Side-chain replacements in a minibinder against an OmpR/PhoB-type domain

The target is an OmpR/PhoB-type domain-containing protein from Acidobacteriota, and the sequence used may be just one domain of it.

Target sequence: MPKSYSFGDFTIDLDRGCLVRAGEEVKLRPKVYEALKYLIENNNRLVSKEELIRAIWPASFVTDDSLVQCLVEVRRALGDEAQRCIKTVPRRGYMFIAEVNRVSLPRFDETSPVTLLSRSNQRSYRLP

Starting binder, a helical design of 72 residues: PPRSRAEIIELAREIGEALVEQDDGLSERAKRRFRREYERFLRENAGLEEEELQRAAVRFWQRFERRHAAAQ

A model of the two together, with the target as the first chain:
């Protein structure tokens, strides 16, 4: 599971649930944070208004105006980077198009000294 | 239900238009060039799956944007 996402000068810190720019937290309302995170997790593809509303308000009935306000606040938080990061596809939805780096912990299925089997044909006895 | 092939291509066309129109740094001449090249891109990639085509469109845009920044 990713620990953070980074793009431009920004980082989404998934453990803290916050947006950081150049080492300083950018305050976001919880729903605004959720909208941005969802767009980043689904970057480089269209996310429809209906899909985004379902993701952010799964148990509520909200209008498109609620989503539009969240996107205004996302763009305000991204400041001068907003235009490069988020595109509106008229009548369809939104796309996050910035390059995203996903930082993760090593996966458990990676080979590691703890998981390696001992072998008699290795030169394990060859300590200097 | 899944989108038809025609709907997938039309959505990709709409995406390309959004990409080029929401960039303040391109001249009208550059926008016309993008649209011409993008139509070729769509024809050449018409067989891609929906999300794969969209990712390819973003890469195409990024390459185009780099070329025009370098030419300035």
């Amino acid at each position: 599971m990713p620990k953070s996402y980074s793009f431009g000068d920004f980082t989404i810190d998934l453990d803290r649930g916050c947006l950081v720019r150049a080492g300083e937290e950018v305050k976001l309302r919880p729903k605004v944070y959720e909208a941005l995170k969802y767009l980043i997790e689904n970057n480089n593809r269209l996310v429809s208004k209906e899909e985004l509303i379902r993701a952010i308000w799964p148990a509520s009935f909200v209008t498109d105006d609620s989503l539009v306000q969240c996107l205004v606040e996302v763009r305000r938080a991204l400041g001068d980077e907003a235009q490069r990061c988020i595109k509106t596809v008229p009548r369809r939805g939104y796309m996050f198009i910035a390059e995203v780096n996903r930082v993760s912990l090593p996966r458990f299925d990676e080979t590691s000294p703890v998981t390696l089997l001992s072998r008699s044909n290795q030169r394990s006895y060859r300590l200097p | 239900p899944p989108r038809s092939r025609a709907e997938i291509i039309e959505l990709a066309r709409e995406i390309g238009e959004a990409l080029v129109e929401q960039d303040d740094g391109l001249s009208e001449r550059a926008k016309r060039r993008f649209r011409r090249e993008y139509e070729r891109f769509l024809r050449e990639n018409a067989g891609l799956e929906e999300e794969e085509l969209q990712r390819a469109a973003v890469r195409f845009w990024q390459r185009f944007e780099r070329r025009h920044a370098a030419a300035q």

The target site comprises strand residues K87, T88, V89, R92 and M95, helical residues Q83 and R84, and loop residues N44, R45, L46, P90, I97 and E99. The binder meets it mainly through helices 1 and 3. All structures and binding effects described here are computed, not measured. Each variant is made from and compared with the baseline, the best design up to that point.

Variant 1. L19M replaces a helix 1 leucine that packs against target K87 and I97. The result is a large predicted loss, with no reliable pose. Methionine is also hydrophobic, but its more flexible chain may fit less well in these surroundings.

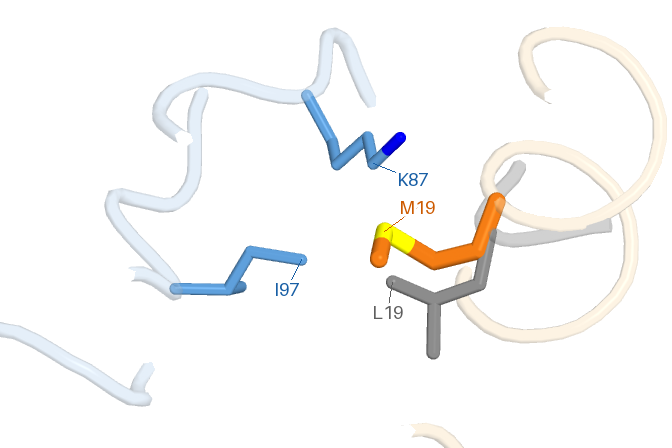
L19M overlaid on the baseline pose near target K87 and I97, with the old side chain gray, the new one orange and target residues blue. Throughout, dashed lines are the polar contacts of just the one model drawn; the description keeps to bonds found in a majority of the models.

Variant 2. Q22S shortens a helix 1 glutamine that rests on target K87 and makes backbone-mediated hydrogen bonds with Q83, K87 and T88. This is expected to help, and the variant becomes the baseline. Serine keeps only hydrogen bonding to K87, so a small polar group may fit this spot with less strain.

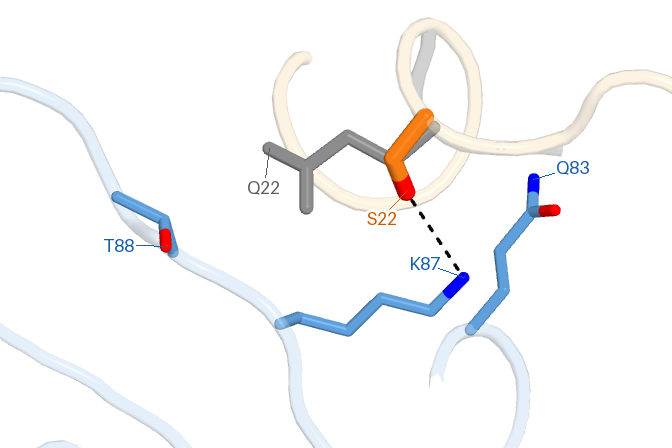
Q22S with target Q83, K87 and T88.

Variant 3. E51G and R55E alter helix 3, where E51 packs and forms a salt bridge with target R45, and R55 grazes target N44. Together they bring a large predicted loss, and no dependable pose emerges. Glycine removes the side chain facing R45 and may loosen the helix, though the charge reversal at 55 could also contribute.

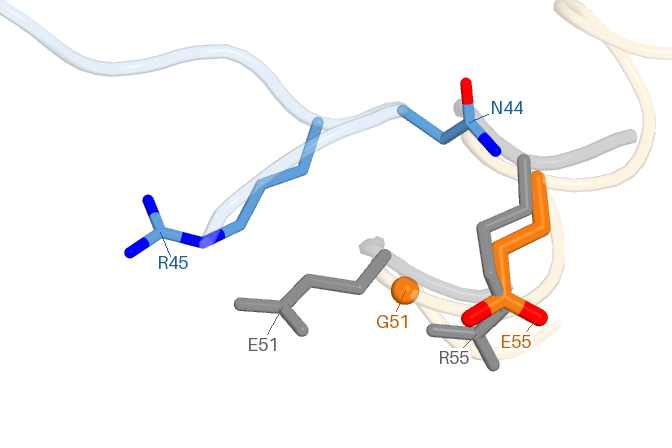
E51G and R55E overlaid on the baseline pose near target N44 and R45.

Variant 4. L11Y enlarges a helix 1 leucine lying against target L46 and R92. The replacement is expected to hurt. Tyrosine keeps both partners and adds a hydrogen bond to R92, while binder R3 no longer sits near that like charge. These apparently favorable changes do not explain the loss; the ring may simply be too bulky.

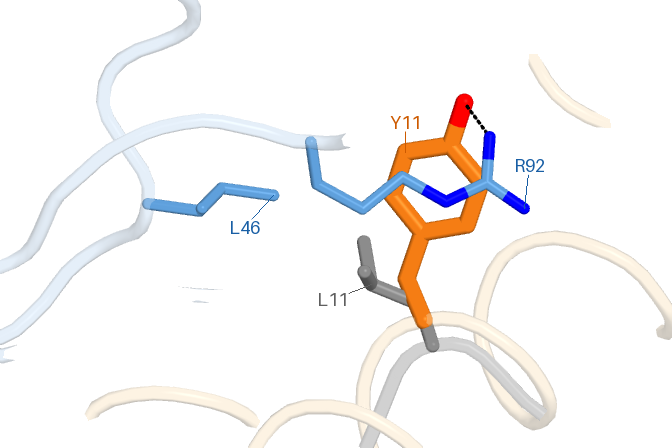
L11Y with target L46 and R92.

Variant 5. D23T and D24L remove two acids from the loop after helix 1, where D23 has no stable target contact and D24 brushes target Q83. The predicted loss is large. L24 packs on Q83 and T23 grazes target K87, but binder Q54 stops packing on target R45, and binder R55 approaches that like charge. Altering the loop may disturb how helix 3 sits.

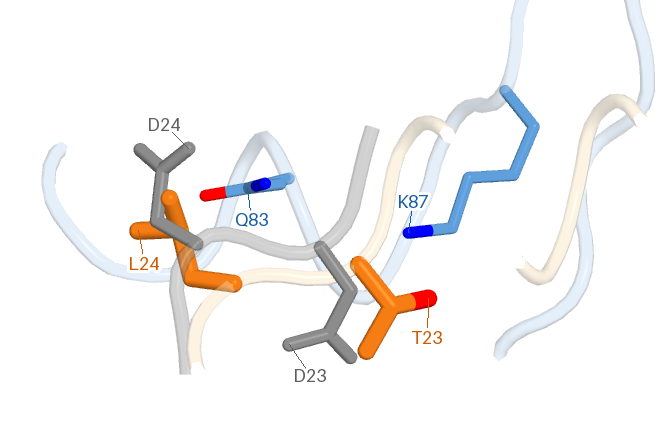
D23T and D24L with target Q83 and K87.

Variant 6. D23S changes only the loop aspartate that lacks a lasting target contact. Predicted binding is essentially unchanged, and the baseline stays. Serine makes no steady contact either, suggesting that this charge is dispensable.

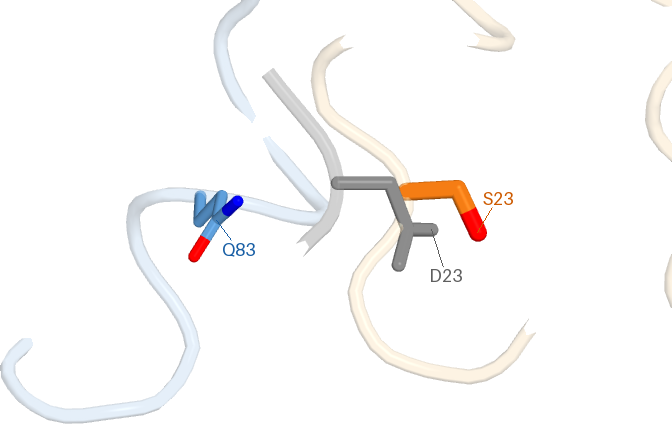
D23S with target Q83.

Variant 7. D23E lengthens that same aspartate, while Q54N shortens a helix 3 glutamine that packs on target R45 and hydrogen-bonds to the backbone of L46. The pair is expected to hurt greatly, leaving the pose uncertain. Asparagine may be too short to reach that backbone, although neither replacement is tested alone.

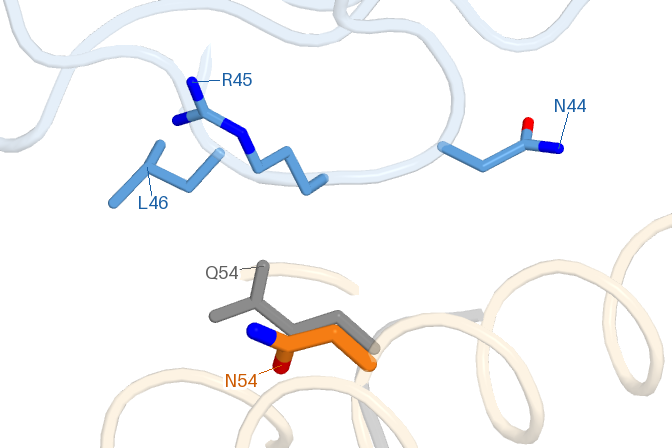
Q54N overlaid on the baseline pose near target N44, R45 and L46.

Variant 8. E14R reverses the helix 1 charge paired with target R92, and V58R replaces a helix 3 valine nestled against target N44 and I97. A large predicted loss follows, without a trustworthy pose. Either could be responsible: binder R14 would face another arginine, and R58 would bring a long, charged chain into a snug contact.

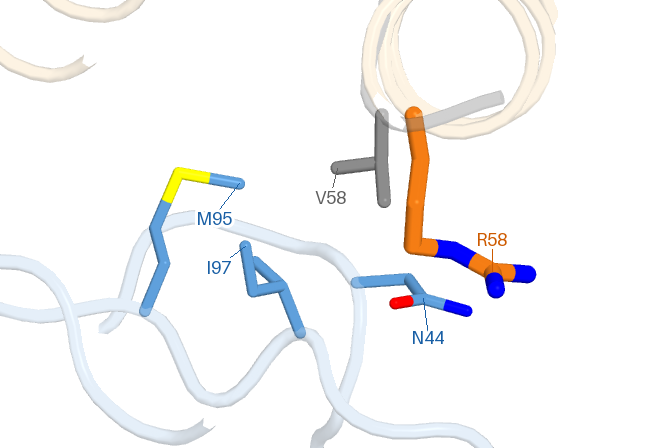
V58R overlaid on the baseline pose near target N44, M95 and I97.

Variant 9. H68Y replaces a histidine late in helix 3 that has no persistent contact with the target. It is expected to hurt substantially. The pose shifts, yet tyrosine also stays clear of the target. The contacts offer no explanation, and an effect on the binder's own packing is one possibility.

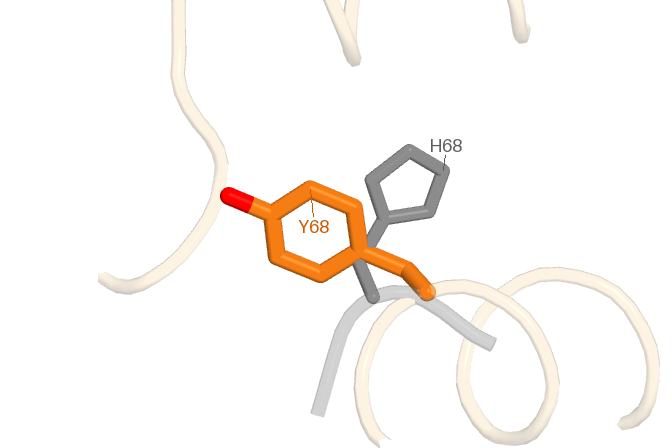
H68Y, with no target residue near enough to be drawn.

Variant 10. S22Q restores glutamine in place of the serine hydrogen-bonded to target K87, and E28P changes a helix 2 residue with no steady target contact. The outcome is a predicted loss. Q22 again touches target Q83, K87 and T88, while P28 makes no lasting contact. This agrees with the preference for serine in variant 2, though proline may also perturb helix 2.

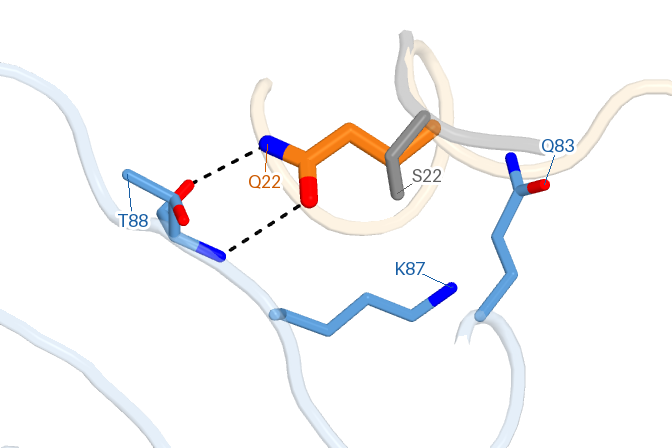
S22Q with target Q83, K87 and T88.

Variant 11. E51M removes the charge of the glutamate that packs and pairs with target R45. The predicted effect is neutral, so the baseline is retained. Methionine still lies against R45, suggesting that packing can suffice without the salt bridge.

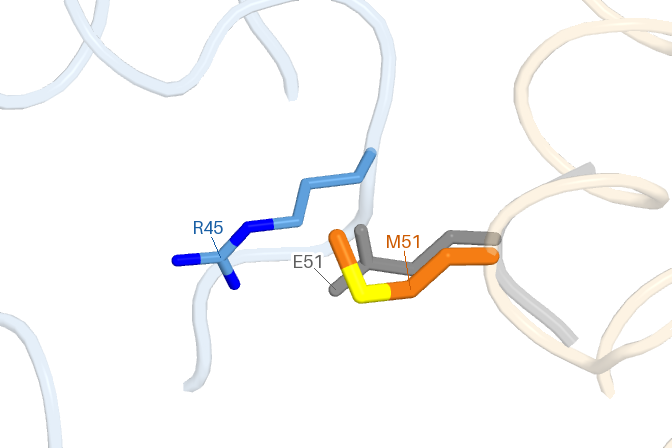
E51M with target R45.

Variant 12. L19M is combined with Q62H in helix 3. In the baseline, L19 packs on target K87, and Q62 hydrogen-bonds to the backbone of target I97. The combination gives a predicted gain and becomes the baseline. M19 packs on I97 and makes a backbone hydrogen bond with K87, while H62 keeps the bond to I97 and adds packing on target E99. Given variant 1, methionine's effect seems to depend on S22, H62 or both, and neither new residue can take sole credit.

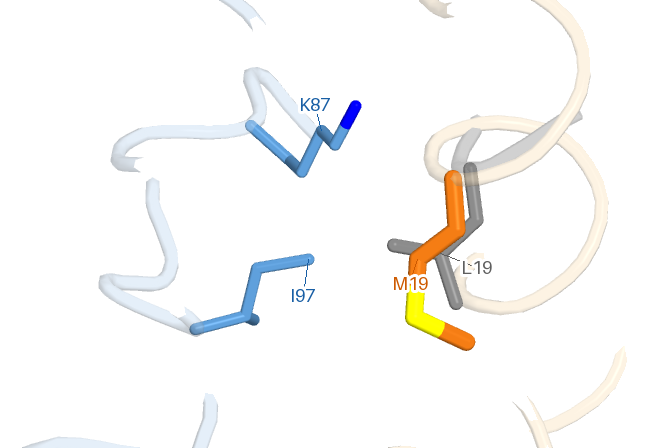
L19M with target K87 and I97.

Variant 13. I15W enlarges a helix 1 isoleucine packed on target V89 and M95, and E65L replaces a helix 3 glutamate that skims target R84. These are expected to hurt considerably. The binder adopts a different pose, with W15 against target P106 and F108, and L65 against target D15 and R16. Tryptophan probably overfills the original hydrophobic contact, but its effect is not isolated.

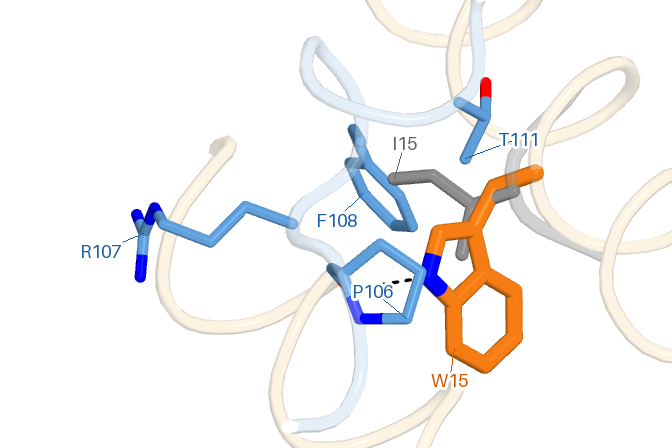
I15W near target P106, R107, F108 and T111, with the old binder overlaid on the new pose.

Variant 14. R55H and V58L change neighbors on helix 3, where R55 lightly touches target N44 and V58 packs on both N44 and I97. The variant shows a large predicted loss. H55 now packs on N44, while L58 retains only I97. Leucine may not fit as compactly as valine, although histidine could share the blame.

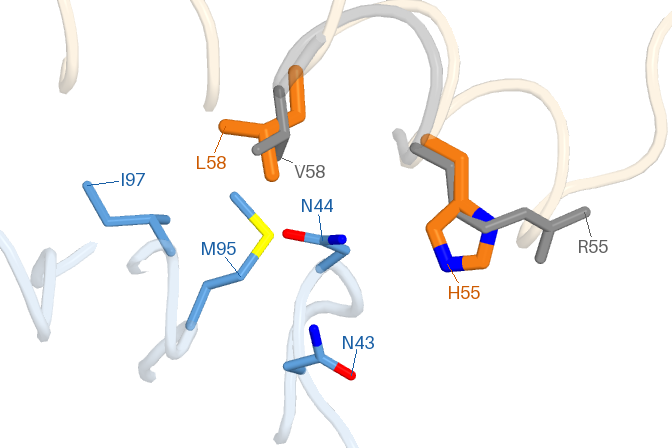
R55H and V58L with target N43, N44, M95 and I97.

Variant 15. V58W alone replaces the valine lying against target N44 and I97. Again the predicted loss is large. W58 packs instead on target D65 and V68, and the binder loses the contacts of I15 with V89, M19 with I97 and S22 with K87. As in variants 8 and 14, the original site seems to lack room for a larger side chain.

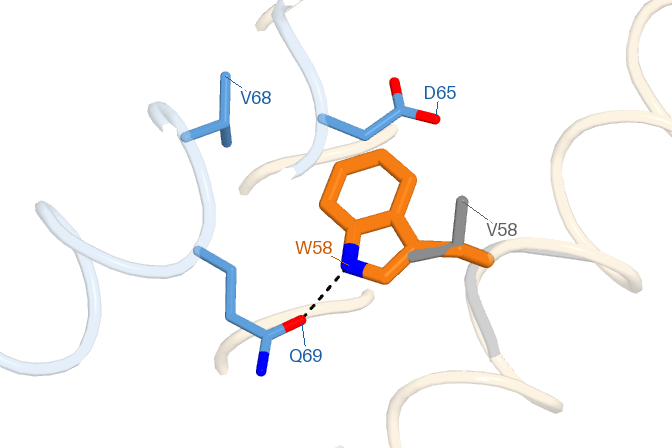
V58W near target D65, V68 and Q69, with the old binder overlaid on the new pose.

Variant 16. D24Q lengthens and neutralizes the loop aspartate that brushes target Q83. No clear gain or loss is predicted, and the baseline stands. Glutamine packs on Q83 and hydrogen-bonds to it, but such contacts at the rim probably add little in competition with water.

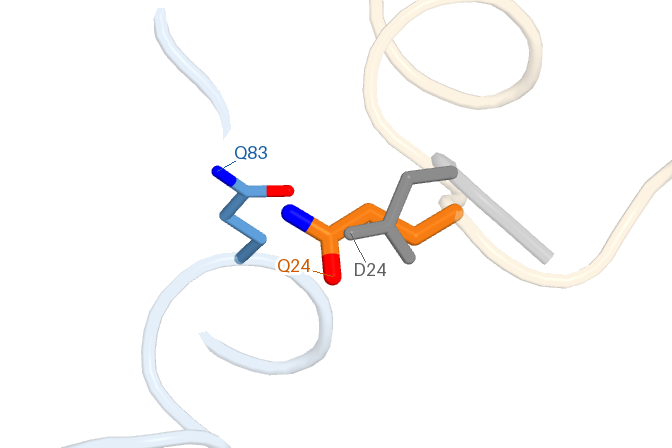
D24Q with target Q83.

Variant 17. R3K changes an N-terminal arginine near the like charge of target R92, and M19E replaces the methionine contacting target K87 and I97. This pairing is expected to hurt severely, and no convincing pose is found. Since lysine preserves the charge at 3, the likelier cause is placing an acid against hydrophobic I97.

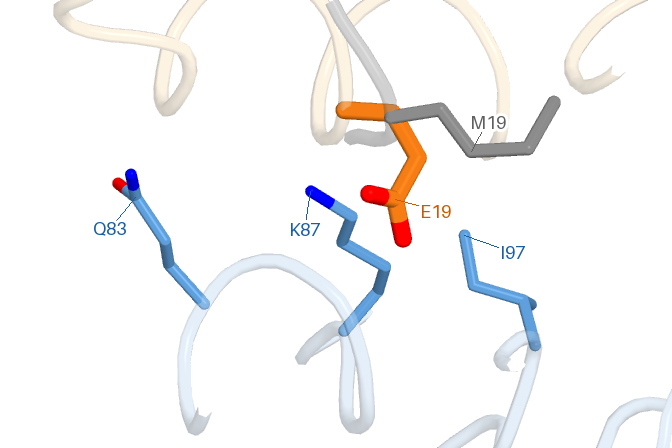
M19E overlaid on the baseline pose near target Q83, K87 and I97.

Variant 18. E51R reverses the charge of the glutamate salt-bridged to target R45. Predicted binding holds about level, and the baseline is kept. R51 packs on R45 despite their like charges, which, together with variant 11, suggests that a long side chain matters more here than its charge.

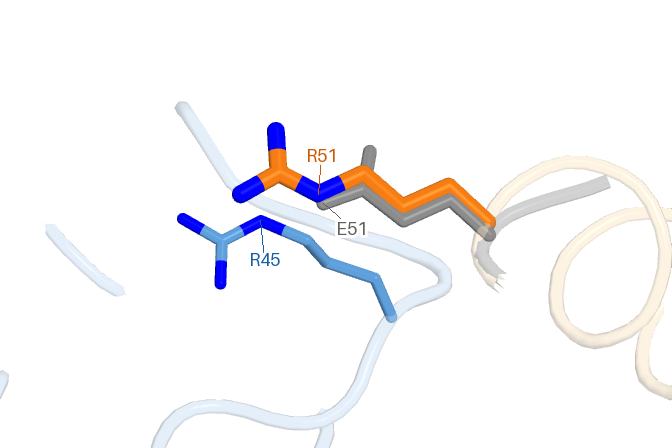
E51R with target R45.

Variant 19. D24N and W61L replace a loop residue grazing target Q83 and a helix 3 residue grazing target I97. They are expected to make little difference, and neither is carried forward. Both new residues touch the same partners just as lightly, consistent with peripheral roles.

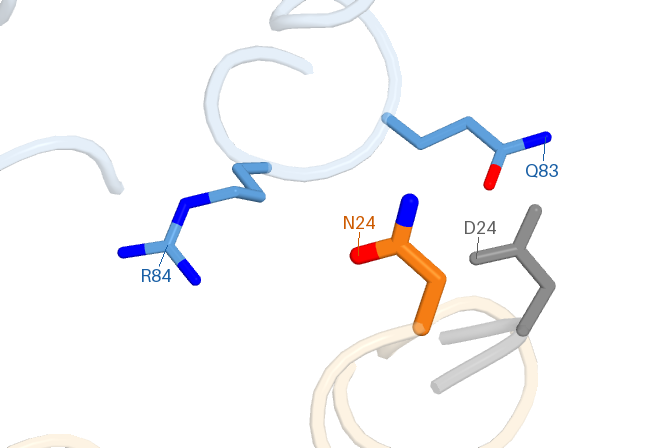
D24N with target Q83 and R84.

The best design overall is variant 12, carrying L19M, Q22S and Q62H. It has a confidently modelled interface and a large predicted gain over the start.

Final sequence: PPRSRAEIIELAREIGEAMVESDDGLSERAKRRFRREYERFLRENAGLEEEELQRAAVRFWHRFERRHAAAQ

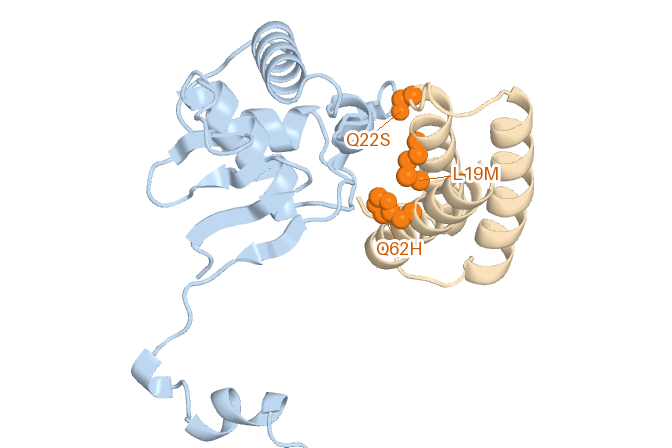
The final complex, with the target pale blue, the binder pale orange and side chains that differ from the start as orange spheres.

The predictions favor a binder that covers target L46, V89, M95 and I97 with modestly sized hydrophobic side chains: leucine at 11, isoleucine at 15, alanine at 18 and valine at 58. They favor a small polar serine at 22 beside target K87, and methionine at 19 only in the company of S22 and H62. Binder Q54 and H62 hydrogen-bond to the target backbone at L46 and I97, and E14 pairs with target R92, although none of these is tested alone. Position 51 accepts long side chains of varied charge against target R45, and loop positions 23 and 24 tolerate some polar replacements.

The predictions argue against extra bulk at 11 or 58 and against tyrosine at 68. Less certainly, because the replacements come in pairs, they disfavor tryptophan at 15, an acid at 19, arginine at 14, glycine at 51, asparagine at 54, and T23 with L24. Overall, close fit appears to count for more than additional polar contacts.